The binder covered a stretch of Acidaminobacter TsaE, a tRNA threonylcarbamoyladenosine biosynthesis protein, that ran from the N-terminal strand across neighbouring strands and into the adjoining loops and helices. This surface mixed aromatic and aliphatic side chains with several acidic ones. The binder was an antibody Fv, with its heavy chain (HC) and light chain (LC) each numbered sequentially. All structures and shifts in binding described here were computed, and none was measured.

Target: MNLIINSVEAMQRFGHFLAGWLESGAVVALTGDLGAGKTTLSQSIAAGLGVKEDVTSPTFALMNVYSTTSGMEVYHFDVYRILDPSEMEDIGFDDFVYGKGVSLIEWAGMIEPMVPETALWIEIGYGFEAEERYLRLSSPSIETRAKIKVLIEAFKEEVACS

Starting design: VH: QVQLVQSGSELKKPGASVKVSCKASGYTFDDSLIHWVRQAPGQGLEWMGWILDDPVITTYADDFKGRFVFSLDTSVSTAYLQISSLKAEDTAVYYCARKDFKLSALYYWGQGTLVTVSS VL: DIVMTQSPLSLPVTPGEPASISCKSSQSLLDSEYGISALAWYLQKPGQSPQLLIYWGSTRASGVPDRFSGSGSGTDFTLKISRVEAEDVGVYYCKQEMPHNAFGQGTKLEIK

A model of the two together, with the target as the first chain:
């Protein structure tokens, strides 16, 4: 399932919209082109979930934990620097992604075998125009793919009505 | 493992049409974004554009807007390049290519399809 | 449009000797957040499809020998082969991975 995003503001709108569809235990796995907007989308999803503090990519720390206004936690991972899978085990990765919070994983392709099968994968790539991006949404899970279809249809209707 | 298998070589006359196929196979996420690259005889690689399914979205480099049409049939995991009103200058090898899921670069390449246009 | 310019276009090399290929981009390819560039190197051996050698400016693709190295940042990039082997014959292309997806002209490496 694909979307075209024409600006940073549109990426932020999608992130806020997606946040409303993420339940306890949801995992969002981000990949794609350099500088395409993985962090922008992560920040927008976190904001939409009710994180009030500034969200920054934990490139060196691997993970940051944020609280939301509802009391649910957001786990923000950046695995760009991973050299050895044991680093993920050392931080208790499974406890977070199979837990009750929402996980946002930048550079998730680096650890693909460790990502839950139910994860929503979003690839962010450059379109033709300078600010244009494509989002490609997928999952190994048939159940999650069905939810993606409904989410995309709802987002297109929201954009058409604004 | 991802593989891209293209249709066989084609010999055409000027003014005809050709349709090159590129079939994807392997155990990955269903990755339907396909790039097309041209290489005329003795020349370098030219990026032609890419196609994305669901919905279908296409991007063409300026030199390939018009007679070059990308399409997809997701039911058989196959991308197509159709060239209409063939000219002698369309003689080239046409490659399909795809990014690796983890990389920002074209890791998977088809074997290429030679299209020859001559009287 | 981003223009990618390679030099030299032809590179005869004696086996066992080093080789160096330059690629220049008309615009910066740097991702300042991670300090890496959206630049890849491909090798097309005679009669074969292109194959990825280097991505992100300097990262070797899986299975690529250590004698290949990529360096440079922003607009100026270099591919080095520390010790050329007969199997390294072919045409080397740099490619920017940003909008418009431009290839360089190619550098033909030949055994002298």

At the outset, the HC lay along the strands around target N2, W121, Y134 and R136, while LC CDR1 reached toward target L34, D78, Y80 and W107. This design was the first baseline, and each step was made on the baseline and compared with it.

Step 1, HC S32A + LC A38M + LC P99F, ranked lower. HC position 32 only grazed target R136, before and after. LC M38 reached target L34 and Y126, but LC F99 gave up the proline's contact with Y126 for target E129 and A130. Contacts shifted elsewhere too, and LC D31 lost its hydrogen bond to the backbone of target G35. The larger side chains may have disturbed the fit, though no single change could be blamed.

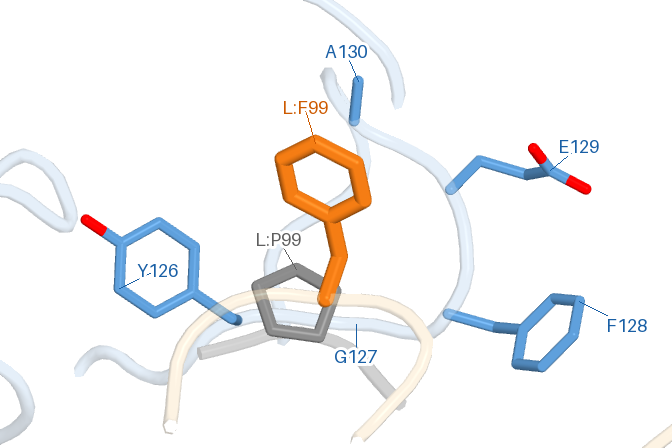
LC P99F beside target Y126 through A130, with the old side chain in gray, the new one in orange and target residues in blue. The close-ups each come from a single predicted structure, whose polar contacts are dashed; the discussion ignores those that don't recur across predictions.

Step 2, HC D54E, left the ranking about level. Both CDR2 residues rested against target M1 and made a backbone-to-backbone hydrogen bond with target N2. That bond did not involve the side chain, which probably explained why an extra methylene mattered so little.

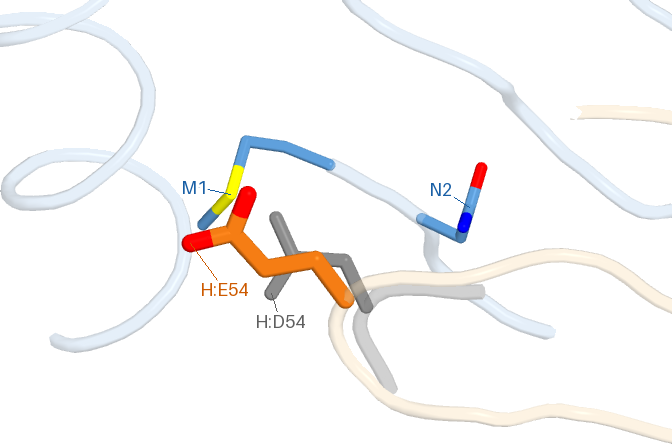
HC D54E next to target M1 and N2.

In step 3, HC F101L ranked higher and became the baseline. The CDR3 phenylalanine had touched target T31, G109, E112 and W121. Leucine kept all but T31, and the neighbouring HC K102 gained contact with target M110. A smaller, branched hydrophobe may have let the loop settle more comfortably than a rigid ring did.

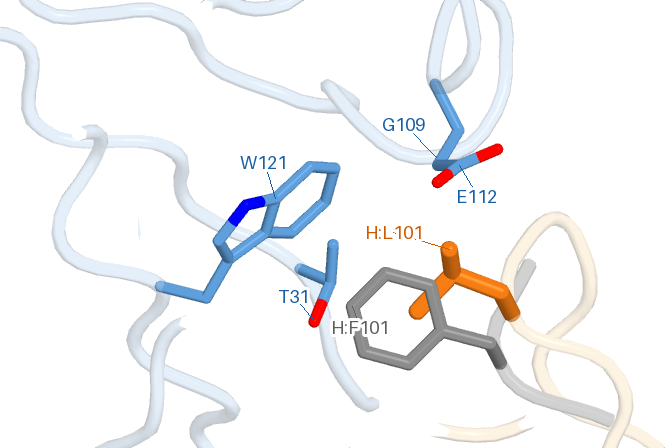
HC F101L among target T31, G109, E112 and W121.

HC L33A, in step 4, made little difference to the ranking. The CDR1 leucine had leaned on target Y134, whereas alanine made no consistent contact, and HC F29 lost touch with target S138. The leucine's contact seemed dispensable, perhaps because HC W50 and L52 also covered Y134.

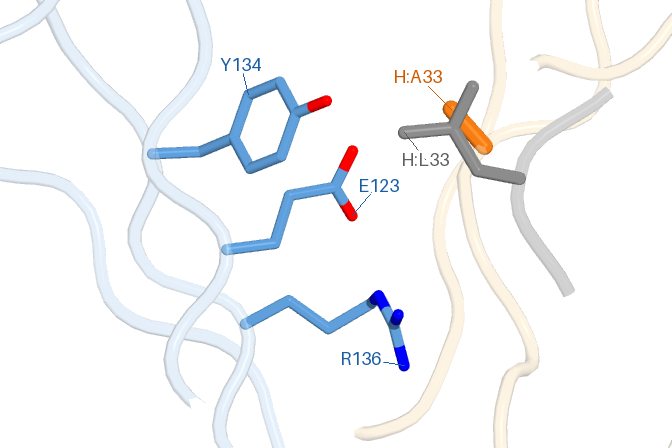
HC L33A near target E123, Y134 and R136.

Step 5 combined HC D53S + LC E33I + LC W56F and ranked about the same. HC S53 preserved the backbone hydrogen bond to target N2. LC I33 removed a negative charge from beside target D78 and E106, but it also forfeited the hydrogen bonds to target T39 and S57 and only brushed target T59. LC F56 stayed against target Y80 and W107 and added L34. Some HC contacts disappeared, including a salt bridge from D30 to target R136. Gains and losses may have cancelled, and the set was not carried forward.

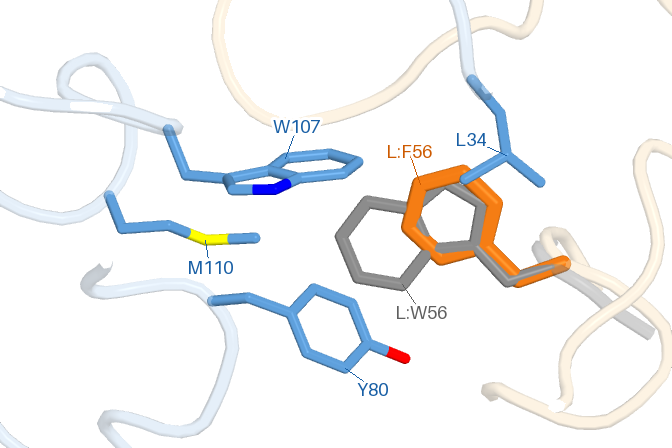
LC W56F with target L34, Y80, W107 and M110.

The ranking also held steady in step 6, with HC K102H. Histidine lay against target G109 and M110 just as lysine had, which suggested that this CDR3 position supplied surface contact and did not need a full positive charge.

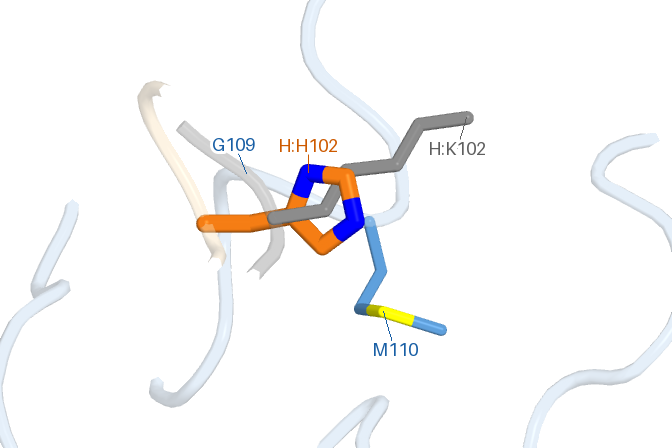
HC K102H beside target G109 and M110.

Step 7, HC L33Q, ranked far lower. The complex could not be modelled reliably, so nothing could be said of what replaced leucine's contact with target Y134. Since alanine had been tolerated, losing that contact was an unlikely explanation. More plausibly, a polar amide was costly in a sheltered spot where it lacked hydrogen-bond partners.

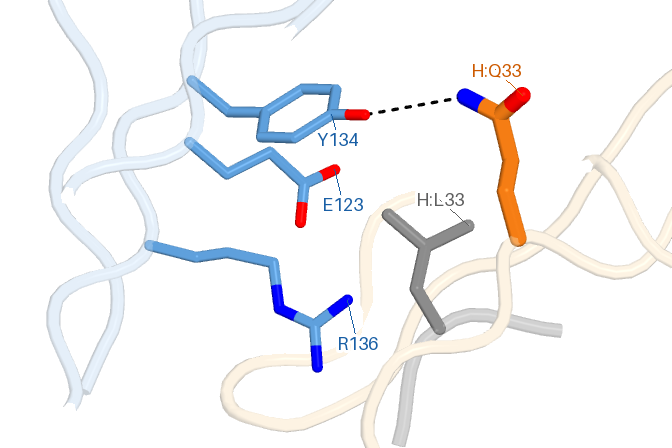
HC L33Q near target E123, Y134 and R136.

HC L52E + LC A38V + LC P99W ranked much lower in step 8, and no trustworthy binding arrangement emerged. In the baseline, HC L52 had covered target N2, Y134 and R136, LC A38 had skimmed target L34, and LC P99 had sat against target Y126. Either the new charge or the added bulk could have been responsible. As in step 1, LC positions 38 and 99 had both been enlarged, but neither was tested alone.

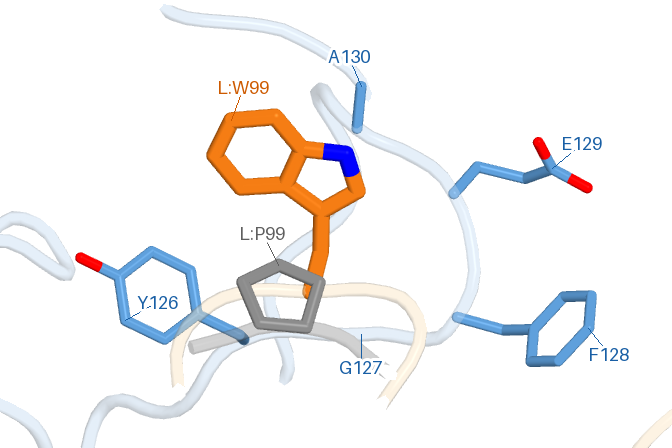
LC P99W beside target Y126 through A130.

Step 9, LC Y34W, also ranked far lower, with the binder's placement left uncertain. The CDR1 tyrosine had nestled among target T59, D78, Y80 and W107 and hydrogen-bonded with D78, E106 and W107. Tryptophan, larger and without a hydroxyl, probably could not reproduce that combination of shape and polarity.

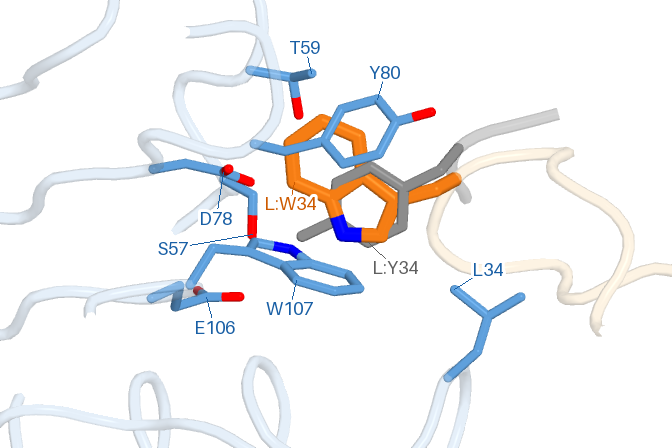
LC Y34W, laid onto the earlier design's pose, among target L34, S57, T59, D78, Y80, E106 and W107.

With HC Y27P in step 10, the ranking was essentially unchanged. Neither residue made lasting contact with the target, so this CDR1 position appeared peripheral to the interface.

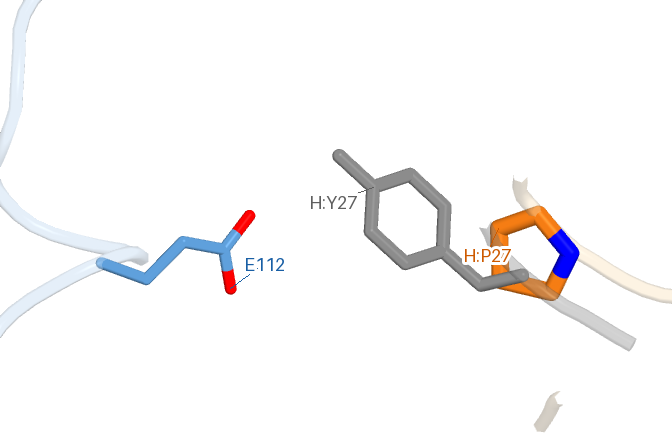
HC Y27P with target E112.

Step 11, HC K99L, ranked far lower and yielded no dependable model of the complex. The CDR3 lysine had formed a salt bridge with target D33. Leucine could not, and it likely left that carboxylate facing a nonpolar group without a compensating charge.

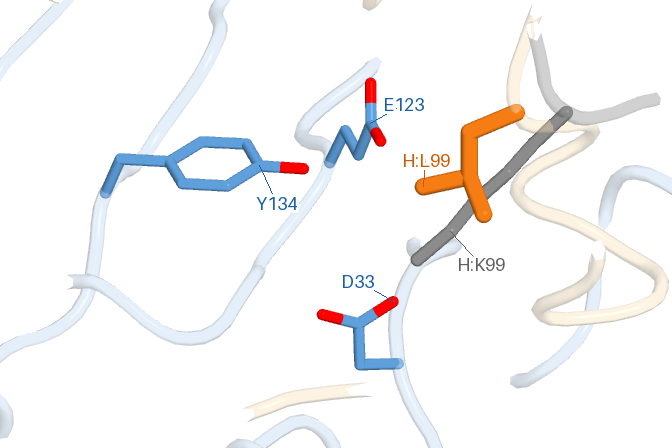
HC K99L, laid onto the earlier design's pose, near target D33, E123 and Y134.

In step 12, LC S37D ranked much lower. The CDR1 serine had only just reached target L34, and aspartate made no persistent contact. LC M98 moved against target D33 and L34, while the HC gained contact with target E123 and lost others, including the D30 salt bridge to target R136. The local contacts did not explain so large a drop, although extra negative charge may have been unwelcome near this acidic surface.

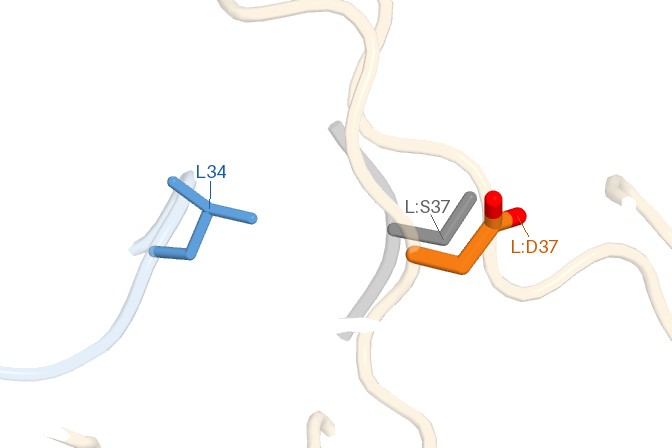
LC S37D beside target L34.

Step 13, LC E33Q, ranked higher and was adopted as the baseline. Glutamate had hydrogen-bonded to target T39 and S57 while holding its charge close to target D78 and E106. Glutamine kept those bonds and added another to target T59, although LC Y34 lost its bond to E106. The likely benefit was relief of repulsion with the polar contacts intact. The isoleucine in step 5 had removed both the charge and the bonds.

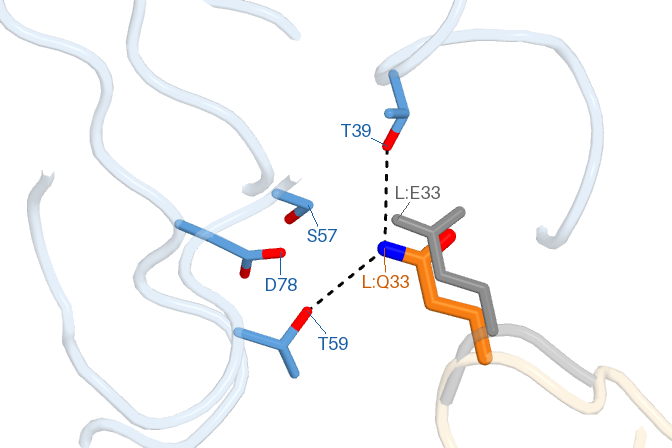
LC E33Q with target T39, S57, T59 and D78.

LC Y34E ranked far lower in step 14. Glutamate still touched and hydrogen-bonded to target W107, and it picked up contact with target L34 and a backbone hydrogen bond to target R81. However, the tyrosine's packing against target T59, D78 and Y80 was gone, as was its bond to D78, and a negative charge now sat near D78 and E106. Together with step 9, this suggested a site suited to a neutral ring of tyrosine's size bearing a hydroxyl.

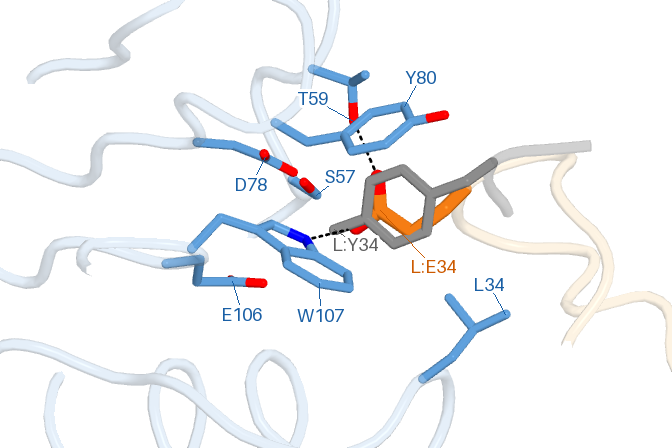
LC Y34E among target L34, S57, T59, D78, Y80, E106 and W107.

Step 15, HC L103N + LC I36L + LC M98L, ranked higher, and all three changes entered the baseline. HC position 103 had no regular target contact in either form, and LC L36 met target L34 and Y80 as isoleucine had. In LC CDR3, L98 rested against target Y126, which methionine had scarcely reached. HC K99 also gained a salt bridge with target E123 and a hydrogen bond to target Y134. These additions could account for the rise, but the credit could not be assigned to any one change.

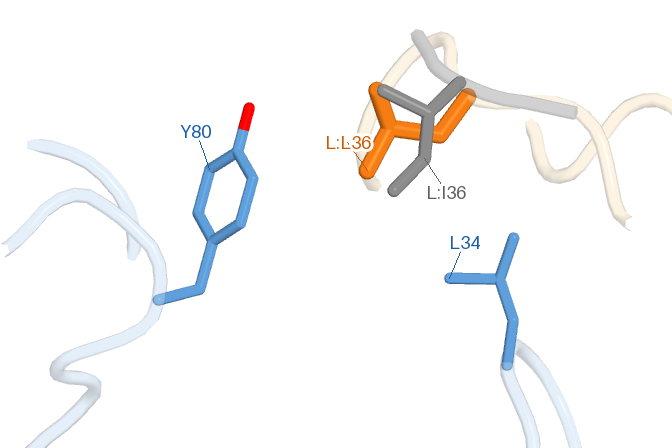
LC I36L against target L34 and Y80.

In step 16, HC K99R ranked far lower. Arginine retained the salt bridges to target D33 and E123 and the hydrogen bond to Y134, so its own contacts did not explain the fall. Around it, HC T59, L101 and S104 lost contact with target F128, W121 and D33, respectively, while LC L98 gained D33 and L34. The bulkier guanidinium may have shifted the surrounding fit. Taken with step 11, this implied that the site needed both lysine's charge and its slim shape.

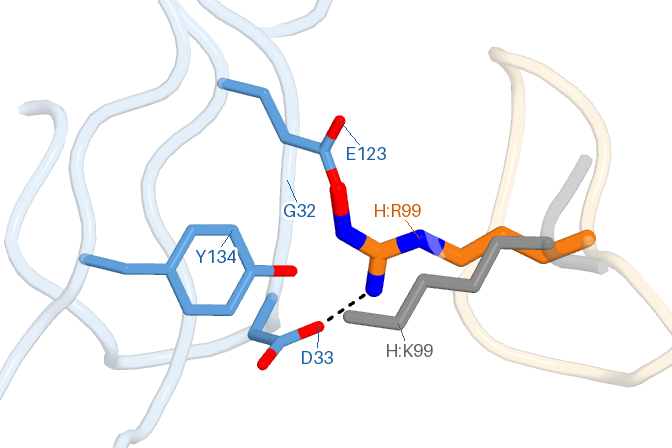
HC K99R with target G32, D33, E123 and Y134.

Step 17, LC H100R, ranked about even with the baseline and was not kept. Like histidine, arginine lay against target F128 and hydrogen-bonded to its backbone. It added a salt bridge with target E129, and HC D30 paired with target R136. Such charge pairs may have been too exposed to water to add much predicted affinity.

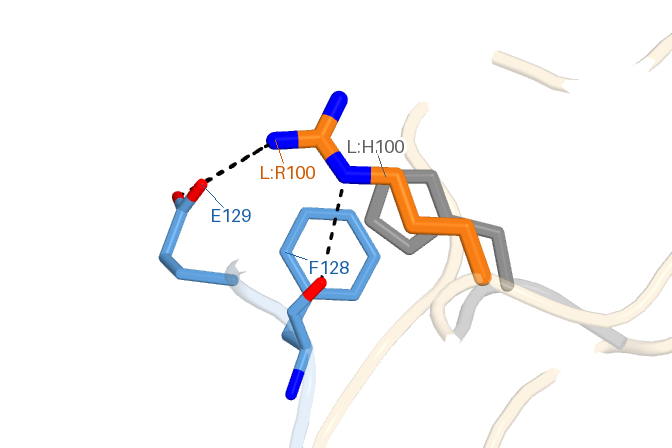
LC H100R beside target F128 and E129.

The best design was the one from step 15, carrying HC F101L + HC L103N + LC E33Q + LC I36L + LC M98L. It ranked far higher than the start, and its interface was predicted with confidence.

Final design: VH: QVQLVQSGSELKKPGASVKVSCKASGYTFDDSLIHWVRQAPGQGLEWMGWILDDPVITTYADDFKGRFVFSLDTSVSTAYLQISSLKAEDTAVYYCARKDLKNSALYYWGQGTLVTVSS VL: DIVMTQSPLSLPVTPGEPASISCKSSQSLLDSQYGLSALAWYLQKPGQSPQLLIYWGSTRASGVPDRFSGSGSGTDFTLKISRVEAEDVGVYYCKQELPHNAFGQGTKLEIK

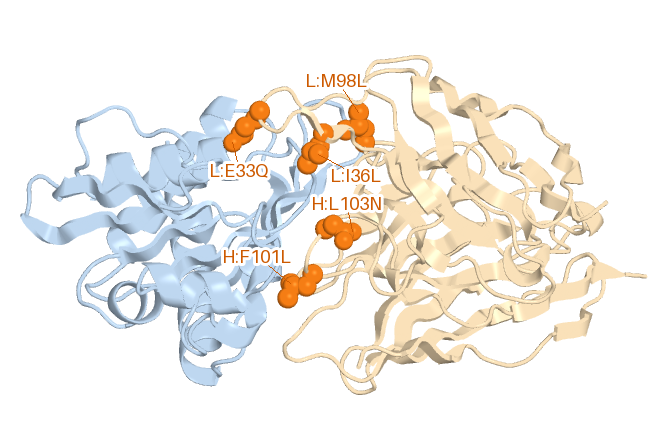
The whole final complex, with the target in pale blue, the binder in pale orange and side chains that differ from the start as orange spheres.

Overall, the predictions favored two closely fitted residues: lysine at HC 99, between target D33 and E123, and tyrosine at LC 34, among target D78, Y80 and W107. They preferred a neutral hydrogen-bonding amide at LC 33, toward target T39 and S57, and leucine over phenylalanine at HC 101, against target G109 and W121. Leucines at LC 36 and 98 covered target L34, Y80 and Y126, though they were tested only as part of a group. HC 33 accepted leucine or alanine beside target Y134, and HC CDR2 held target N2 through backbone bonds. HC 27, 54 and 102 and LC 100 each tolerated the replacement tried.

The predictions argued against negative charge at LC 33, 34 or 37, glutamine at HC 33, and larger side chains at HC 99 or LC 34. Less certainly, they also disfavored enlarging LC 38 and 99 together.